# Nanobody substitutions against the toxin YoeB

The target was YoeB from Cytophagales, a toxin of a bacterial toxin–antitoxin family. The site was a largely hydrophobic helix face and its neighbouring loops.

Target sequence: MAKKVRWTTIAINDRVAIYKYWLLRNQSDHFPEKLEQLFEKSAFLISIFPKIGAQTNYRNVYSKVVREYKIFYRITEDEIQILRVWDSRRNPDSLAL

Starting nanobody: QVQLQESGGGLVQAGGSLRLSCTTSGRITDNYIFSWFRQAPGEEREFVGAIDRKDGETYYADSVKGRFTISRDNAKNTFYLQMNSLKTEDTAVYYCAALEIRGYRVAPGSRPYWGQGTQVTVSS

Predicted complex (target, then binder):
């Protein structure tokens, strides 16, 4: 059974920032719309396969690669919490969960 | 309804390879995710990997990445788990499963279909 997925405010803001970056860079919504579909597909996959991602050093926190980004999420008893959508090329030490 | 049957399990030495098959029958559309799970005695069923039937995209648990490969043959209604570099900790009953989706959502009222399982035993 699929777990409920909840996007934190921070993760939503990550998606908005990524969308705006690509929209302005490409002067087209084609790629940012595609990327949004990939984020939604990833959230769905996580909801049915919570352990599809790699375990992080934080207990119950996992990451799943989506193109050049990582989705960080926490598995709880009741739900999946999407914590960040992070550019995997950035220094991981600057990541705050 | 959809039925699934695993085959190809058996005994294999560590470092060896084994290929599991899952043959599906019934009303199969492109709107399914096929998956492999495994369960060792006394443990919860563990996700191994999955394949989207429509586009062939594959997903793997971290513990099996680089060693296991999922593939499909839609004409034969079969999907596969190729297991290489097997370890004793891969010993488990392996199950295949199918889940109907609608877009990127579980279809309303749908539940996974499960096979009966096939034993894989990896000896040292």
């Amino acid at each position: 059974m699929a777990k409920k997925v909840r996007w934190t405010t921070i993760a939503i803001n990550d998606r908005v920032a990524i969308y705006k970056y690509w929209l302005l860079r490409n002067q087209s919504d084609h790629f940012p719309e595609k990327l949004e579909q990939l984020f939604e597909k990833s959230a769905f996959l996580i909801s049915i396969f919570p352990k599809i991602g790699a375990q992080t050093n934080y207990r119950n926190v996992y990451s799943k690669v989506v193109r050049e980004y990582k989705i960080f999420y926490r598995i709880t008893e009741d739900e999946i919490q999407i914590l960040r959508v992070w550019d995997s090329r950035r220094n991981p030490d600057s990541l705050a969960l | 309804q959809v039925q699934l049957q695993e085959s190809g399990g058996g005994l294999v030495q560590a470092g060896g390879s084994l290929r599991l098959s899952c043959t599906t029958s019934g009303r199969i559309t492109d709107n399914y995710i096929f998956s492999w799970f495994r369960q060792a005695p006394g443990e919860e069923r563990e996700f191994v990997g999955a394949i989207d039937r429509k586009d062939g995209e594959t997903y793997y648990a971290d513990s099996v990445k680089g060693r296991f490969t999922i593939s499909r043959d839609n004409a034969k209604n079969t999907f596969y788990l190729q297991m290489n570099s097997l370890k004793t900790e891969d010993t488990a009953v392996y199950y295949c499963a199918a889940l109907e989706i609608r877009g990127y959502r579980v279809a309303p009222g749908s539940r996974p279909y499960w096979g009966q399982g096939t034993q894989v035993t990896v000896s040292s």

Numbering is sequential along each chain, not by an antibody scheme. All structures and binding outcomes here were computed, not measured.

The target helix presented Lys41, Phe44, Leu45 and Ile48, followed by a loop bearing Phe49, Ile52 and Ala54. The nanobody met this surface with all three CDRs and part of its framework. Each design was built on the current lead, initially the starting nanobody, and compared with it.

## Design 1: Tyr104 to Lys, Val106 to Gln

Changing Tyr104 to Lys and Val106 to Gln ranked worse. Both CDR3 residues had rested on target Phe44, and the variant could not be placed reliably. Polar replacements probably suited that ring poorly.

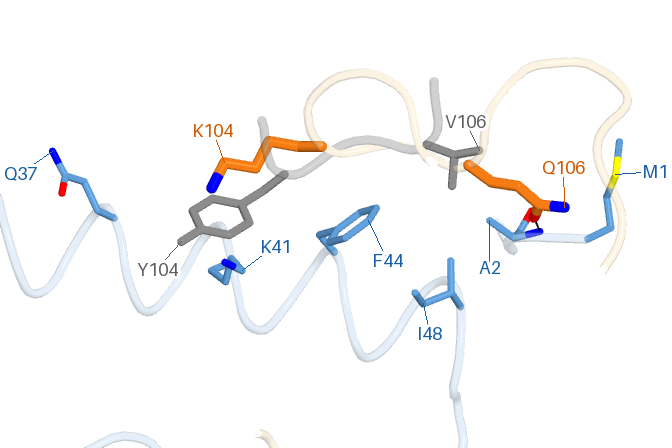
Tyr104 to Lys and Val106 to Gln, with old side chains gray, new ones orange and target residues, including Lys41 and Phe44, blue. Each close-up shows one of several predicted models, with close polar atoms joined by dashes; the discussion ignores those that don't recur across predictions.

## Design 2: Ala50 to Trp

Ala50 to Trp was predicted to weaken binding. This CDR2 methyl group had touched target Phe49. No convincing pose emerged with the indole, suggesting too little room for it.

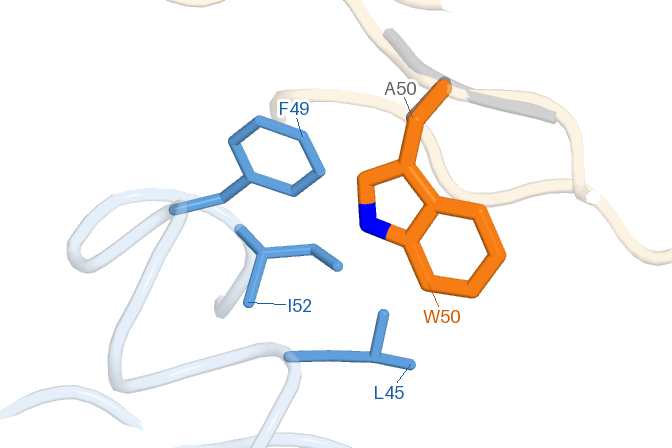
Ala50 to Trp, overlaid on the earlier pose, near target Leu45, Phe49 and Ile52.

## Design 3: Phe34 to Asp, Asp55 to Trp

Phe34 to Asp with Asp55 to Trp ranked better and became the current lead. Position 34 in CDR1 made no steady target contact before or after. In CDR2, Trp55 found no lasting partner, and target Lys41 lost its salt bridge to Asp55 and its hydrogen bond to binder Tyr59. The contacts did not explain the gain.

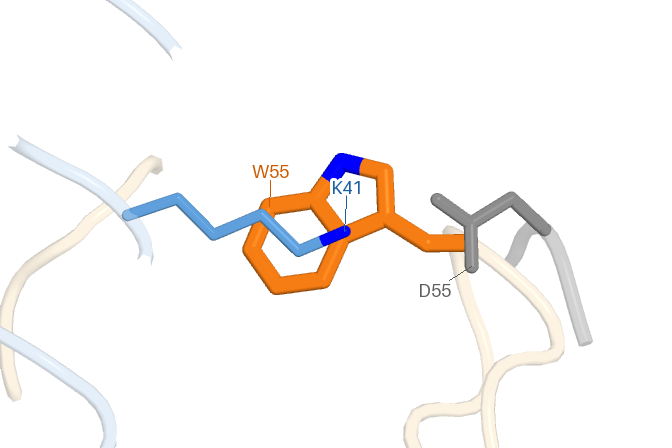
Asp55 to Trp, with target Lys41.

## Design 4: Trp55 to Arg, Pro112 to Phe

The modelled interface improved with Trp55 to Arg and Pro112 to Phe, and both were carried forward. Position 55 still lacked a steady contact. In CDR3, Pro112 had touched target Met1, whereas Phe112 packed against target Phe49. That aromatic contact plausibly helped, although neither substitution was tested alone.

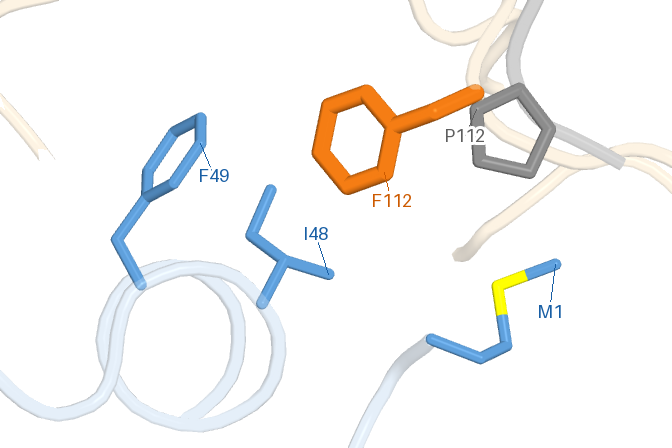
Pro112 to Phe, with target Met1, Ile48 and Phe49.

## Design 5: Ile33 to Trp, Leu99 to Phe

Ile33 to Trp plus Leu99 to Phe was far inferior by the score. Ile33 in CDR1 had contacted target Phe49, and Leu99 in CDR3 target Ile48. The pose became uncertain, perhaps because the larger rings crowded the interface.

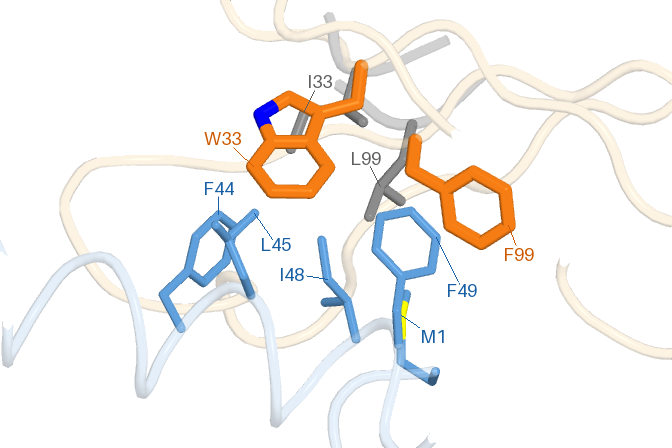
Ile33 to Trp and Leu99 to Phe, overlaid on the earlier pose, near target Phe44, Ile48 and Phe49.

## Design 6: Tyr59 to Leu

On its own, Tyr59 to Leu ranked far worse. The leucine kept this CDR2 position's contacts with target Leu45 and Ile52 and added Phe49, but binder Val106 lost target Phe44. The tyrosine may have helped seat the whole nanobody.

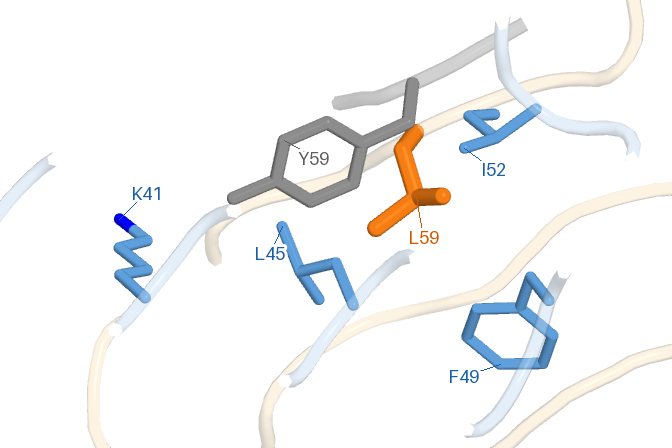
Tyr59 to Leu, with target Lys41, Leu45, Phe49 and Ile52.

## Design 7: Ile101 to Met, Tyr104 to Asp

With Ile101 to Met and Tyr104 to Asp, the modelled interface deteriorated sharply. Both original CDR3 residues had covered target Phe44. The nanobody adopted another pose, with Met101 on target Leu23 and Asp104 touching target Val16 and forming a salt bridge to Lys20. These contacts apparently did not compensate for the original packing.

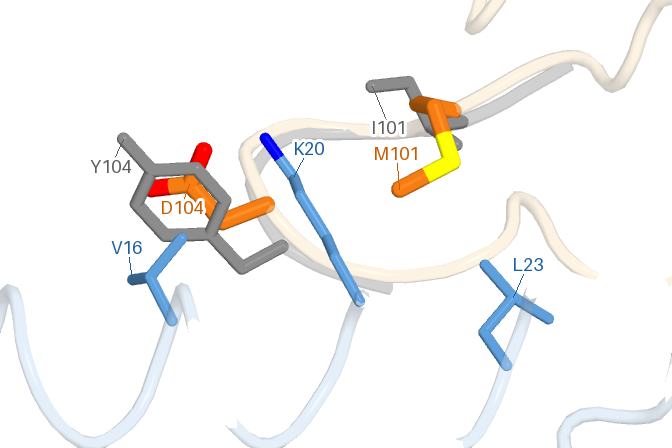
Ile101 to Met and Tyr104 to Asp, with the old binder overlaid on the new pose, near target Val16, Lys20 and Leu23.

## Design 8: Ser35 to Asp

Ser35 to Asp ranked worse. The CDR1 serine had sat against target Phe49, while the aspartate paired with target Lys20 in a different pose. Burying a carboxylate beside the phenyl ring was probably too costly.

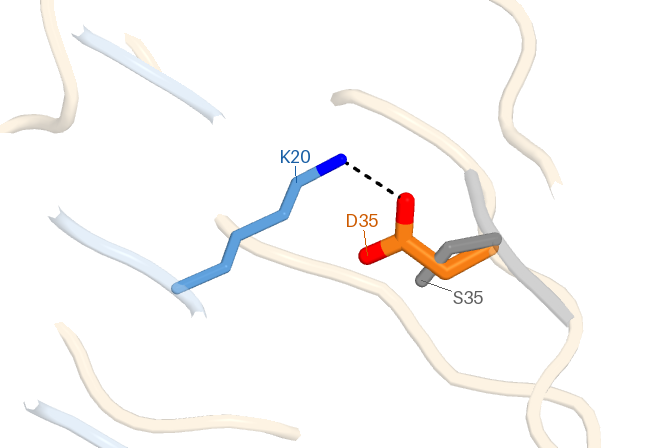
Ser35 to Asp, with the old binder overlaid on the new pose, beside target Lys20.

## Design 9: Glu57 to Thr, Tyr104 to Asp

Together, Glu57 to Thr and Tyr104 to Asp were predicted to weaken binding greatly. In the current lead, CDR2's Glu57 formed a salt bridge with target Lys41, while Tyr104 lay against that lysine and Phe44. No reliable pose remained, and either loss could have been responsible.

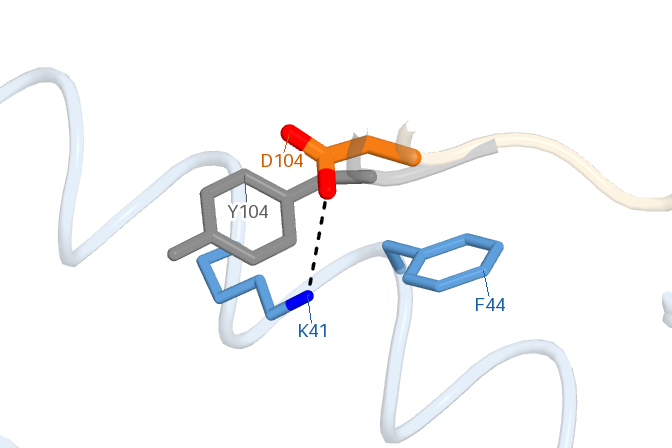
Tyr104 to Asp, with target Lys41 and Phe44.

## Design 10: Val106 to Gln, Phe112 to Met

Val106 to Gln combined with Phe112 to Met ranked far worse. The valine had contacted target Phe44 and the phenylalanine target Phe49. Adding polarity at one contact and removing a ring at the other may explain why the variant had no clear placement.

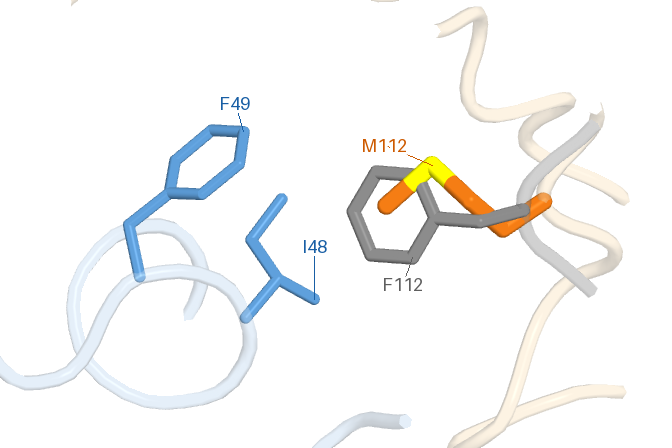
Phe112 to Met, overlaid on the earlier pose, near target Ile48 and Phe49.

## Design 11: Ser35 to Gly, Tyr104 to Phe

The design carrying Ser35 to Gly and Tyr104 to Phe was inferior by the score. Phe104 still met target Lys41 and Phe44 without the hydroxyl. However, Gly35 lost the serine's contact with target Phe49, and binder Val106 came off Phe44, suggesting looser packing.

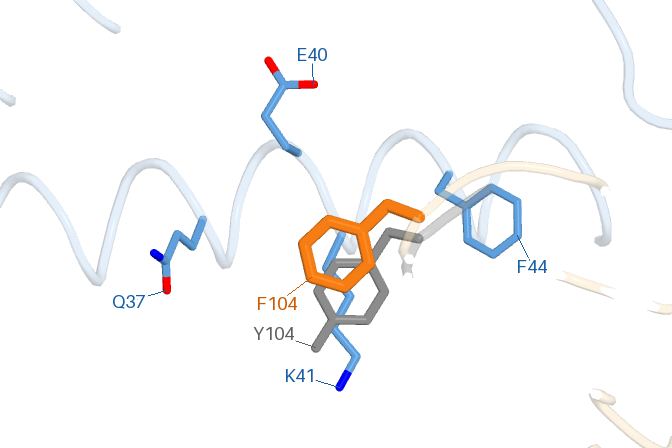
Tyr104 to Phe, with target Gln37, Glu40, Lys41 and Phe44.

## Design 12: Ile101 to Trp, Tyr104 to Gln

The modelled interface deteriorated severely with Ile101 to Trp and Tyr104 to Gln. Both positions had bordered target Phe44, and the variant gave no dependable pose. A ring at 101 apparently could not stand in for the one removed at 104.

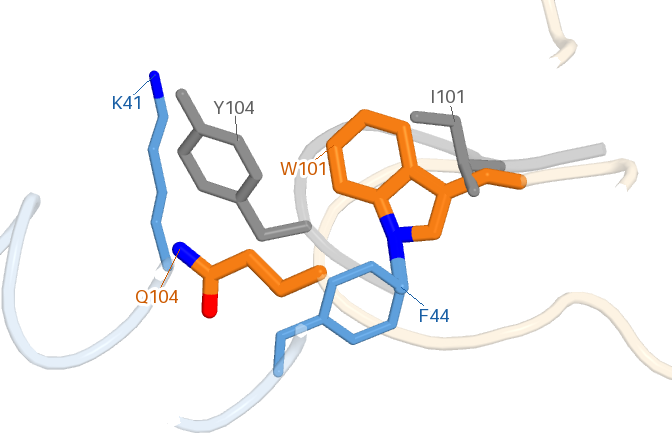
Ile101 to Trp and Tyr104 to Gln, with target Lys41 and Phe44.

## Design 13: Tyr104 to Trp

Tyr104 to Trp was predicted to strengthen binding, and this design became the current lead. The partners remained target Lys41 and Phe44. The broader indole probably covered the phenyl ring and the lysine's aliphatic stem more fully.

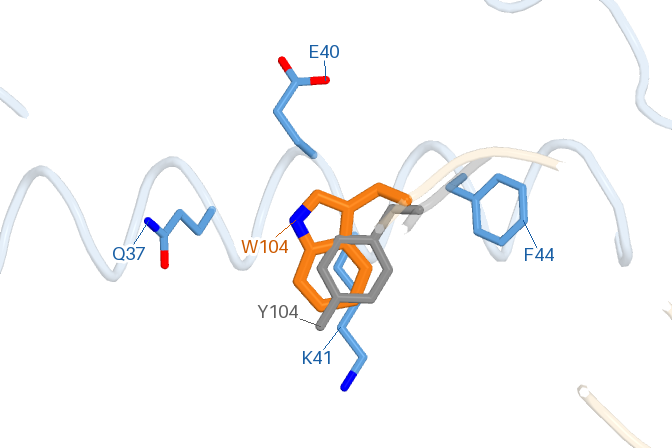
Tyr104 to Trp, with target Gln37, Glu40, Lys41 and Phe44.

## Design 14: Trp104 to Glu, Arg105 to Leu

Trp104 to Glu with Arg105 to Leu ranked far worse. Trp104 had lain across target Lys41 and Phe44, whereas Arg105 only grazed Phe44. The pose became unreliable, plausibly through loss of the indole, though the effects were not separated.

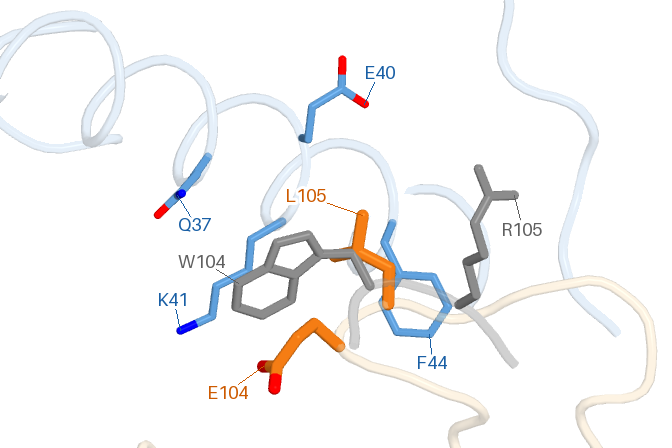
Trp104 to Glu and Arg105 to Leu, overlaid on the earlier pose, near target Glu40, Lys41 and Phe44.

## Design 15: Tyr59 to Ile, Ile101 to Asp

Predicted binding weakened greatly after Tyr59 to Ile and Ile101 to Asp. The pair removed the ring from target Leu45 and Ile52 and put a charge where isoleucine had met target Phe44. Either could explain the lack of a credible pose.

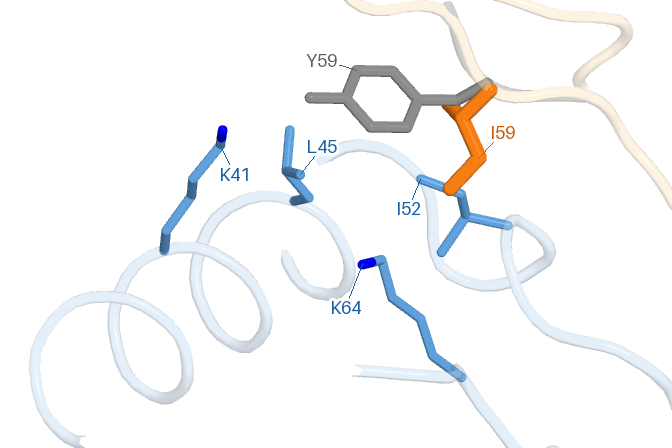
Tyr59 to Ile, overlaid on the earlier pose, near target Lys41, Leu45 and Ile52.

## Design 16: Leu99 to Met, Arg111 to Tyr

Leu99 to Met and Arg111 to Tyr gave a design far inferior by the score. Leu99 had packed against target Met1 and Ile48, but methionine only brushed Ile48. Tyr111 lost the arginine's faint contact with Met1. Binder Ile33 gained a contact with Ile48, apparently too little to offset the thinner CDR3 packing.

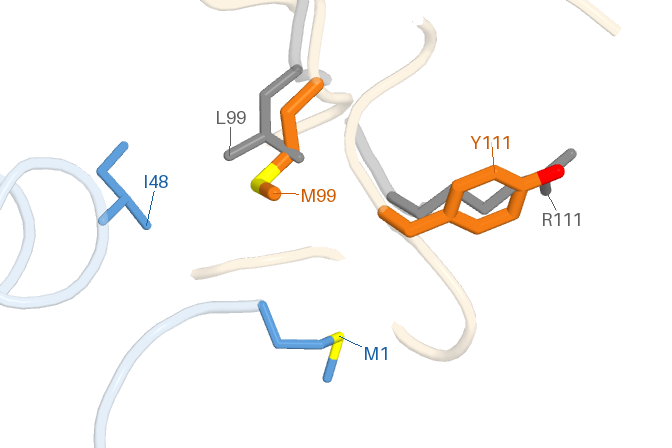
Leu99 to Met and Arg111 to Tyr, with target Met1 and Ile48.

## Design 17: Ile33 to Lys, Val106 to Ile

Ile33 to Lys alongside Val106 to Ile ranked far worse. The original residues had touched target Phe49 and Phe44, respectively, and the variant's placement was uncertain. Charge beside the first ring or extra bulk beside the second may have interfered.

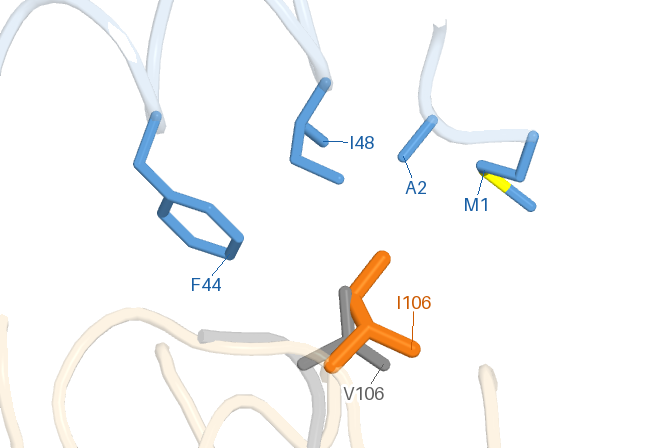
Val106 to Ile, with target Met1, Ala2, Phe44 and Ile48.

## Design 18: Trp104 to Lys, Phe112 to Tyr

With Trp104 to Lys and Phe112 to Tyr, the modelled interface deteriorated greatly. A positive charge replaced the indole that had covered target Lys41 and Phe44, and the ring facing target Phe49 gained a hydroxyl. No trustworthy pose resulted, possibly reflecting repulsion or the cost of burying polar groups.

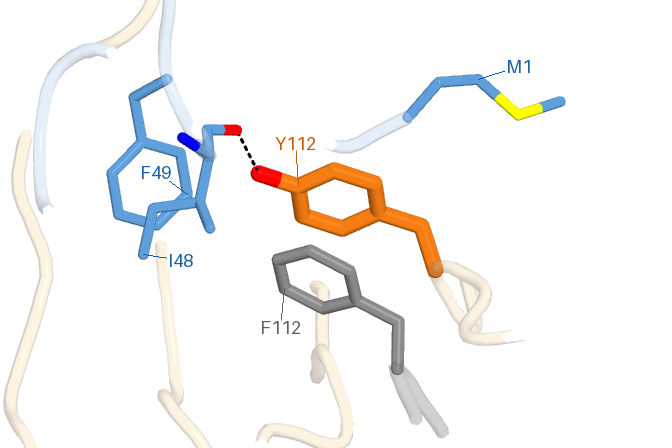
Phe112 to Tyr, with target Met1, Ile48 and Phe49.

## The final nanobody

Design 13 was best overall and ranked far better than the start, with moderate confidence in its predicted interface. Its net substitutions were Phe34 to Asp, Asp55 to Arg, Tyr104 to Trp and Pro112 to Phe.

Final sequence: QVQLQESGGGLVQAGGSLRLSCTTSGRITDNYIDSWFRQAPGEEREFVGAIDRKRGETYYADSVKGRFTISRDNAKNTFYLQMNSLKTEDTAVYYCAALEIRGWRVAPGSRFYWGQGTQVTVSS

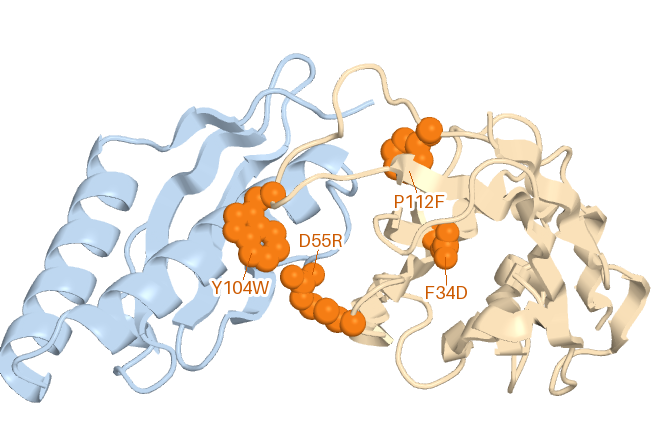
The final complex, with the target pale blue, the binder pale orange and side chains differing from the start as orange spheres.

## What this target wants from a binder

The predictions favored close, mostly nonpolar packing around two target rings. Phe49 was surrounded by binder Ile33, Ser35, Phe37, Phe47, Ala50 and Phe112, with small, uncharged side chains preferred at 35 and 50. Phe44 was covered by the binder's aliphatic Ile101 and Val106 and an aromatic residue at 104, where tryptophan ranked above tyrosine.

Around that core, the favored design kept Tyr59 against target Leu45 and Ile52, Leu99 against target Met1 and Ile48, and Glu57 paired with target Lys41. Binder Asp34 and Arg55 had no demonstrated individual benefit, and Arg55 ended near the like charge of Lys41.

The predictions argued against putting charges beside either target ring, adding bulk at 33, 50, 99 or 101, or giving up the rings at 59, 104 or 112. Single substitutions supported this advice at 35, 50 and 59 and the choice of tryptophan at 104; the rest came from pairs and was less certain.